The target was a bacterial stress-response A/B barrel domain-containing protein, possibly represented here by a single domain. Its binding site combined a helical surface with neighbouring β-strands.

Target sequence: MIRHTVAFRLKHEVGSAEETSFLADALVLAKIPSVRNFEQLRQTSPKNDFTVGFSMEFDDQAGYDTYNLHPLHVAFVRDRWMPEVADFLEIDYTRL

Starting minibinder, 78 residues: MKKKNGKYTISIELSPVDPDDPDGEYVLKLEFKNKEYYLDFEVRFDKSDPDFEKKVKETIENFLYMAEEYNNGGRPPP

Predicted starting complex, target first:
């Protein structure tokens, strides 16, 4: 099992209609067959400037590779992620 | 757009999982390498899928897009 997470900050204000639209469109990622337990999260720690998080899981690396190159993922990256995300930190995990 | 990383290599190979079953499963191996990154993906397709050729083509196009972003110092994606 691989847990893929990203903490990020949008160019849009927190609570804006633009943030809502971005998060609504990101739900397409949950439709990708290898994606399990997709969650959209509010980042609340005062120790960083990120405002939003995504979390998802894959059974193995094959599922993760399929996700990375899936048409829905690449379209979301091209059309929404690249133009609208100001900064992010990706952290991936396996169980200890 | 961030700093370009110069030269890179790409390798793309599509082959049957079982050479004796050409109508079965295929594996597409995709590699990107430059000074900073090494990306190695494997995606499988069923030859009997009526959308086989379309799906293989789209996956290659998607890979090339992602490889360009990495080579230009971008940090793709969630």

Structures and effects on binding all came from computational prediction, and none was measured. Initially, the binder's third strand lay against target Asp65, Asn68 and Leu69, its helix covered target Leu69, Val74 and Arg78, and its C-terminal loop reached the target's strands. Each design was compared with the parent sequence, meaning the best design up to that point.

## Design 1: p.Leu30Arg + p.Tyr65Ala

Under p.Leu30Arg + p.Tyr65Ala, interaction with the target was predicted to be disfavoured. Binder Leu30, on the second strand, had grazed target Leu69, while helical Tyr65 had rested on target Val74 and Arg78. The variant could not be placed reliably, and the effects of the added charge and the lost ring could not be separated.

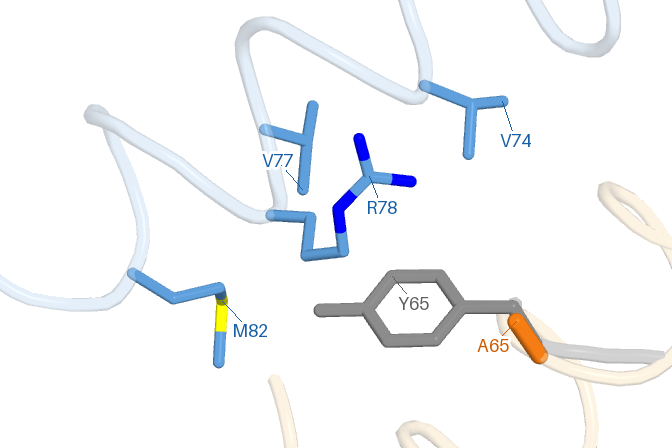
Binder p.Tyr65Ala overlaid on the parent pose, with the old side chain gray, the new one orange, and target Val74, Val77, Arg78 and Met82 blue. In every panel, a dashed line is a polar contact in that particular model; the text follows the consensus of the predictions, so the two can differ.

## Design 2: p.Leu30Val

Probably, p.Leu30Val left the modelled binder holding the target less tightly. No dependable binding geometry emerged. Since leucine had only brushed target Leu69, the shorter, β-branched valine may have disturbed the binder's own packing.

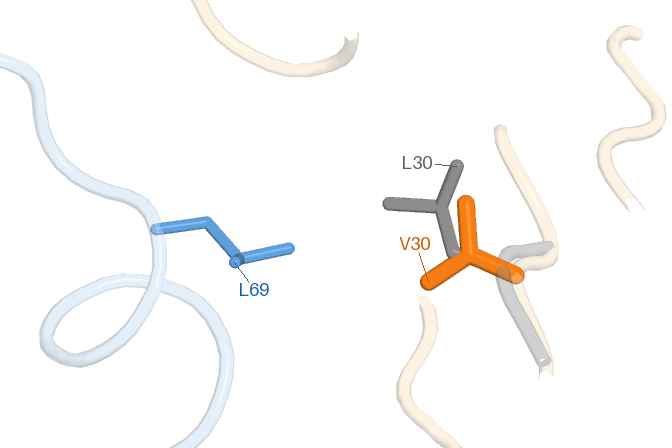
Binder p.Leu30Val overlaid on the parent pose, beside target Leu69.

## Design 3: p.Leu30Val + p.Asp40Ser

According to the prediction, p.Leu30Val + p.Asp40Ser bound worse than the parent sequence. Binder Asp40, on the third strand, had made marginal contact with target Asp65. Removing its negative charge did not rescue the valine variant, whose placement remained uncertain.

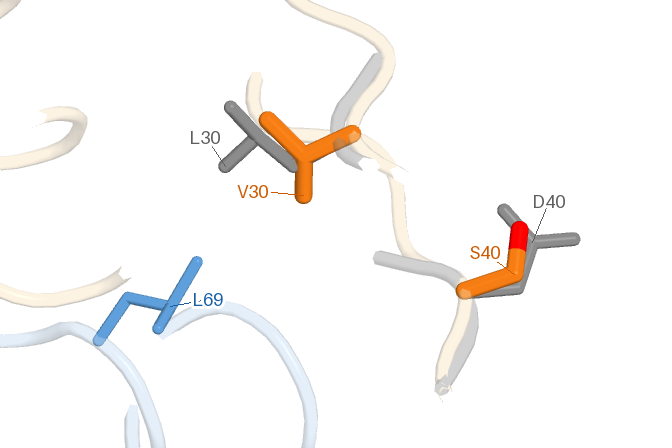
Binder p.Leu30Val + p.Asp40Ser overlaid on the parent pose, with target Leu69.

## Design 4: p.Pro77Ser

It seemed from the model that p.Pro77Ser bound far more strongly than the parent sequence. In the binder's terminal loop, proline had leaned on target Val77. Serine instead sat against target Trp81 and Phe88, making a backbone hydrogen bond to that tryptophan and a hydrogen bond to target Glu90. Unlike proline, serine offers a backbone NH, a hydroxyl and flexibility, which plausibly let the loop meet these partners. This design became the parent sequence.

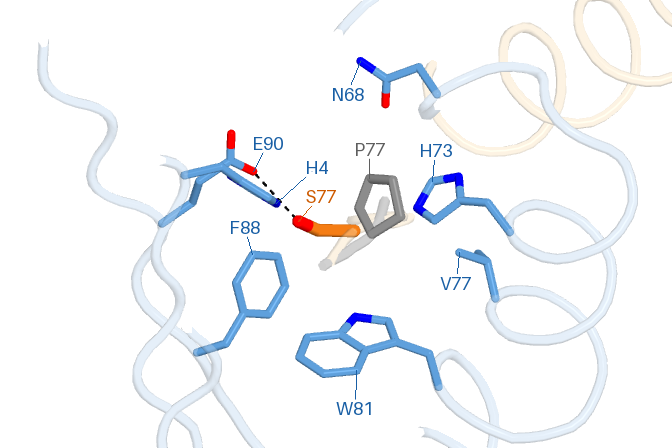
Binder p.Pro77Ser among target residues including Val77, Trp81, Phe88 and Glu90.

## Design 5: p.Glu42His + p.Arg44Tyr

With p.Glu42His + p.Arg44Tyr, the computed interaction was favoured. On the binder's third strand, position 42 kept its backbone hydrogen bond to target Asp65, which binder Val43 now also touched. Binder Arg44 had lacked a steady partner, whereas tyrosine met target Ala62. Less charge repulsion near the aspartate or added packing could have helped, but neither substitution was tested alone. Both were carried forward.

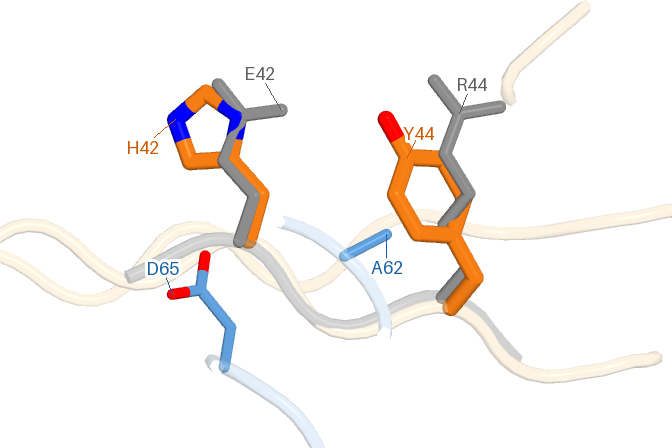
Binder p.Glu42His + p.Arg44Tyr opposite target Ala62 and Asp65.

## Design 6: p.Tyr65Trp

The p.Tyr65Trp substitution probably tightened binding, as modelled. The larger ring retained tyrosine's contacts with target Val74 and Arg78 and extended to target Val77 and Met82, suggesting better coverage of this largely nonpolar patch. Among other shifts, binder Met66 moved from target Val74 to Leu69, and binder Glu69 reached target Met82. Tryptophan joined the parent sequence.

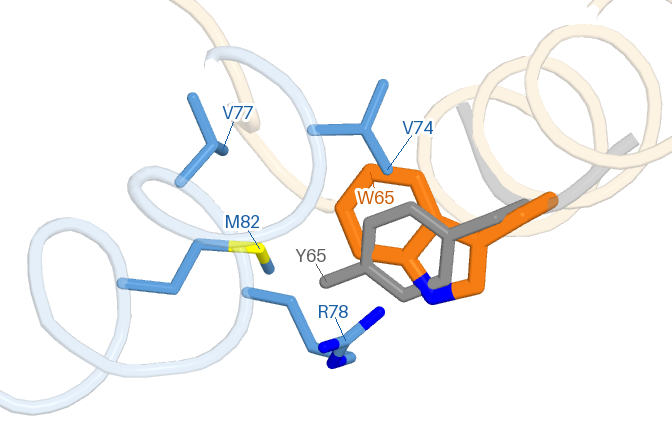
Binder p.Tyr65Trp with target Val74, Val77, Arg78 and Met82.

## Design 7: p.Arg75Tyr

The prediction had p.Arg75Tyr binding worse than the parent sequence. The binder's loop arginine had formed a salt bridge with target Asp87 and a hydrogen bond to the backbone of target Phe88. Tyrosine kept only the packing against that phenylalanine. Its rigid ring may have fitted too poorly to offset the lost polar contacts.

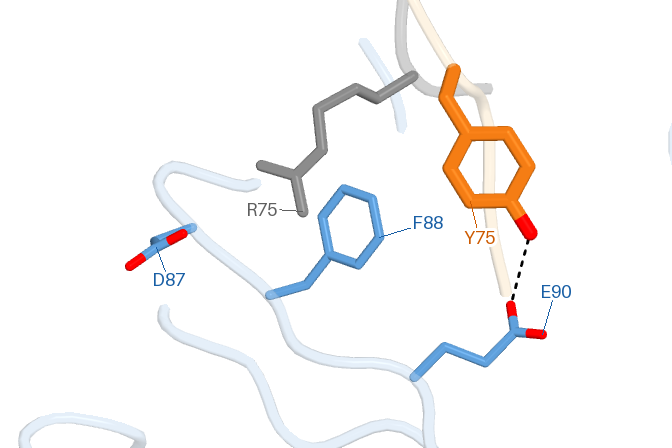
Binder p.Arg75Tyr near target Asp87, Phe88 and Glu90.

## Design 8: p.Pro78Trp

In the model, p.Pro78Trp seemed to bind less strongly than the parent sequence. The binder's terminal proline had touched target Val77 and Trp81, with a backbone hydrogen bond to target His73. Tryptophan reached further, to target His4, Val6, Leu29, Phe54 and Phe76, but binder Ser77 lost its backbone bond to target Trp81 and its contact with target Phe88. Accommodating the bulky ring apparently displaced a useful neighbour.

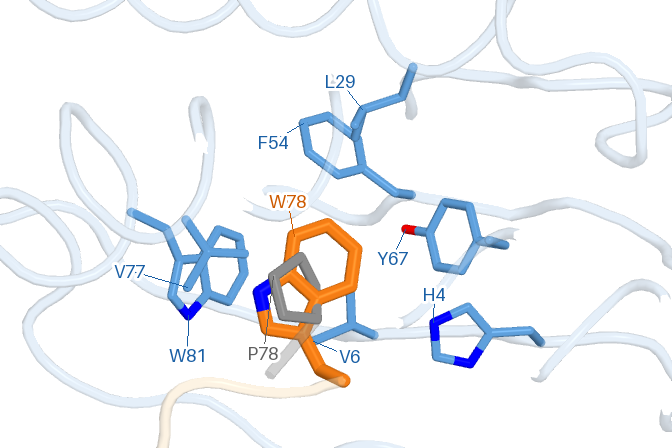
Binder p.Pro78Trp among target residues including His4, Val6, Leu29, Phe54 and Trp81.

## Design 9: p.Asn62His

Under p.Asn62His, interaction was expected to be disfavoured. Like asparagine at this helical position, histidine hydrogen-bonded to the backbone of target Leu69 and touched target Val74. It added target Pro71, while binder Pro78 lost contact with target Val77. These small changes did not clearly explain the result.

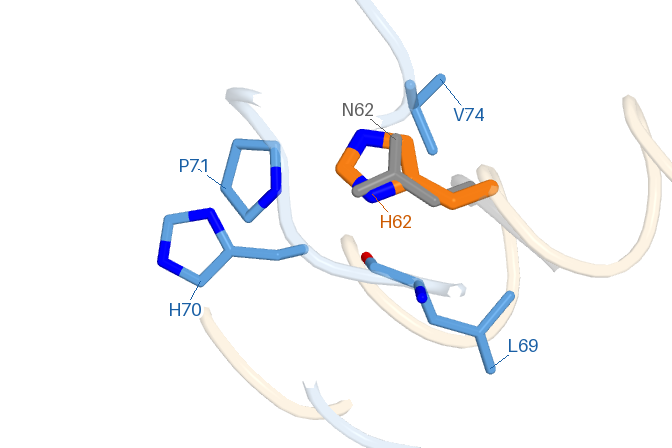
Binder p.Asn62His beside target Leu69, His70, Pro71 and Val74.

## Design 10: p.Arg75Ile

Probably, p.Arg75Ile left predicted binding about as tight as before. Isoleucine lay against target Phe88 without arginine's polar bonds, so the salt bridge appeared dispensable. Binder Pro78 gained a backbone hydrogen bond to target His4, which may have compensated, although binder Ser77 lost its bond to target Trp81. The parent sequence kept arginine.

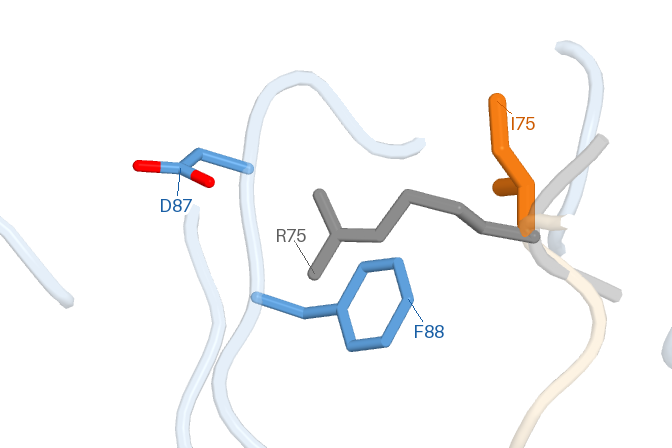
Binder p.Arg75Ile with target Asp87 and Phe88.

## Design 11: p.Pro78Leu

According to the prediction, p.Pro78Leu bound much like the parent sequence. Leucine added nonpolar contacts, including target Val6, Leu29 and Phe76, and backbone hydrogen bonds to target His4, Tyr67 and Glu90. However, binder Ser77 lost its bonds to target Trp81 and Glu90. Gains and losses plausibly cancelled, and proline stayed.

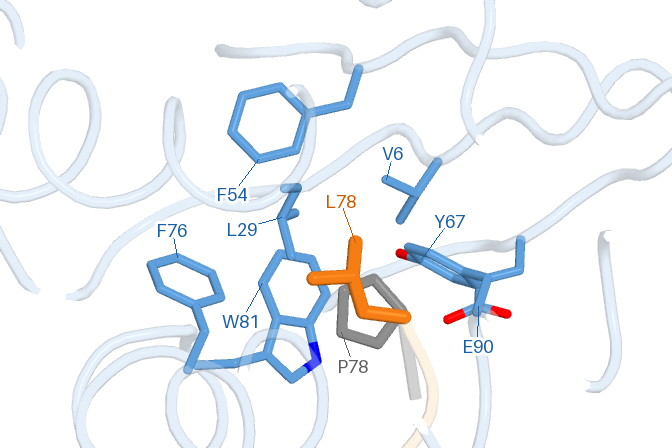
Binder p.Pro78Leu among target residues including Val6, Leu29, Tyr67, Phe76 and Glu90.

## Design 12: p.Asp40Lys

The p.Asp40Lys variant seemed, by computation, to bind about as strongly as the parent sequence. Both side chains only skimmed target Asp65, perhaps too peripherally for charge reversal to matter. The substitution was not retained.

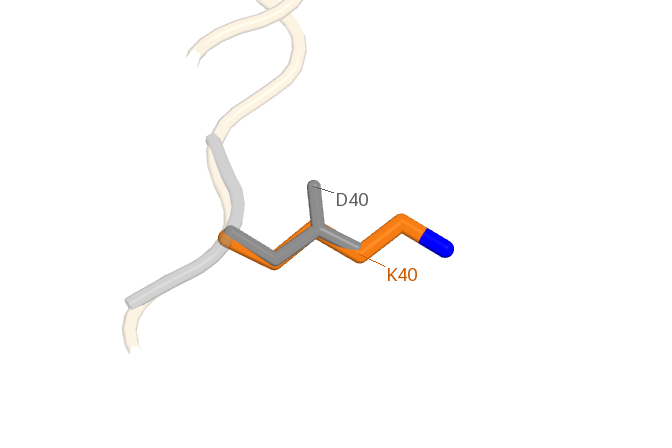
Binder p.Asp40Lys, with no target residue near enough to be drawn.

## Design 13: p.His42Ser + p.Glu69Trp

Under p.His42Ser + p.Glu69Trp, predicted interaction was strongly disfavoured. Serine preserved the strand's backbone bond to target Asp65. On the binder's helix, tryptophan kept glutamate's contact with target Met82 and added target Val77. Meanwhile, binder Pro78 lost that valine, and binder Arg75 lost its hydrogen bond to target Phe88. Crowding of the loop was possible, but neither substitution could be blamed individually.

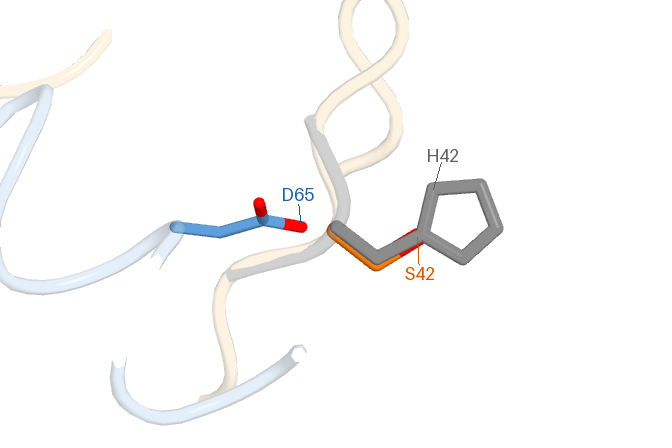
Binder p.His42Ser opposite target Asp65.

## Design 14: p.Val43Met

The p.Val43Met substitution probably loosened binding in the model. Valine, on the binder's third strand, had touched target Asp65, and methionine also reached target Thr66 and Leu69. The extra contacts did not explain the decline, though β-branched valine may have supported the strand better.

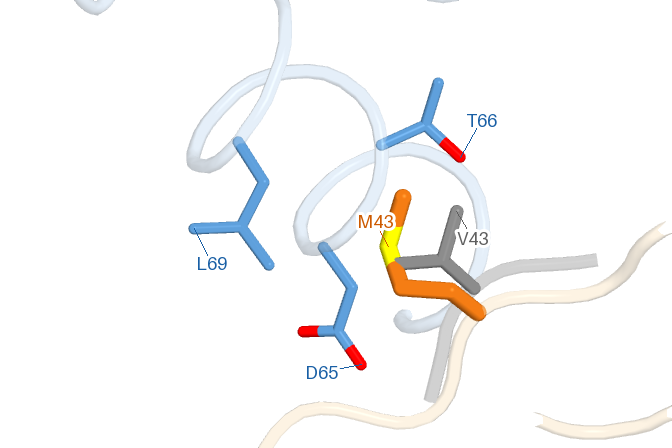
Binder p.Val43Met with target Asp65, Thr66 and Leu69.

## Design 15: p.Trp65Gln

By prediction, p.Trp65Gln bound far worse than the parent sequence. Tryptophan had spanned target Val74, Val77, Arg78 and Met82, whereas glutamine scarcely reached target Val74 and Arg78. Together with the earlier tyrosine comparison, this suggested that the patch rewarded a broad aromatic surface.

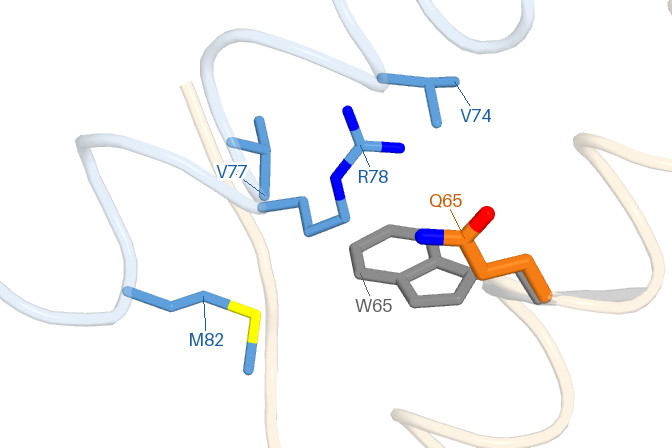
Binder p.Trp65Gln facing target Val74, Val77, Arg78 and Met82.

## Design 16: p.Phe63Trp

It seemed from the prediction that p.Phe63Trp bound far less strongly than the parent sequence. The helical phenylalanine's packing against target Leu69 gave way to a hydrogen bond with that residue's backbone. Binder Met66 also lost the leucine, and binder Arg75 lost its polar bonds to target Asp87 and Phe88. The larger ring may have shifted the whole interface.

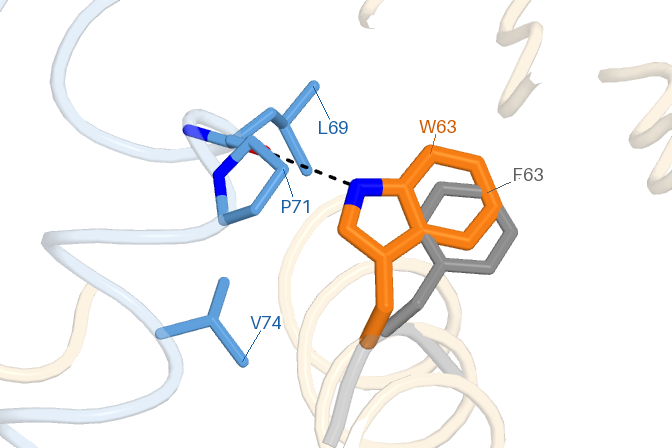
Binder p.Phe63Trp, with the parent overlaid on the new pose, near target Leu69, Pro71 and Val74.

## What the predictions favoured

Design 6 was the best overall, carrying p.Glu42His + p.Arg44Tyr + p.Tyr65Trp + p.Pro77Ser. It was predicted to bind far better than the start, with a confidently modelled interface.

Its sequence: MKKKNGKYTISIELSPVDPDDPDGEYVLKLEFKNKEYYLDFHVYFDKSDPDFEKKVKETIENFLWMAEEYNNGGRPSP

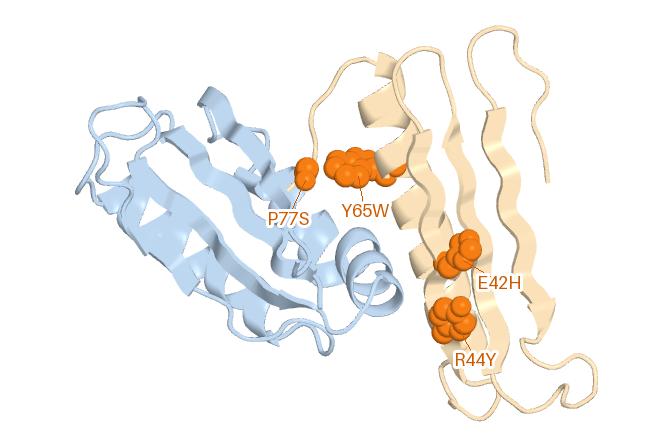
The final complex, with the target pale blue, the binder pale orange and side chains differing from the start as orange spheres.

The predictions most clearly favoured a broad aromatic at binder position 65, covering the target's Val74 to Met82 patch, and a small hydrogen-bonding serine at position 77, facing target Trp81 and Glu90. Binder Phe41, Thr59, Phe63 and Met66 surrounded target Leu69, while binder Asn62 bonded to its backbone. On the binder's strand, His42 and Tyr44 were favoured as a pair, with valine between them. Binder position 75 accepted arginine or isoleucine, position 78 proline or leucine, and position 40 either charge.

The predictions argued against larger rings at binder positions 63 and 78, tyrosine at 75, histidine at 62, methionine at 43, valine at 30, glutamine at 65, and serine at 42 paired with tryptophan at 69. Extra bulk was favoured on its own only at position 65, and elsewhere touching more of the target did not reliably improve predicted binding.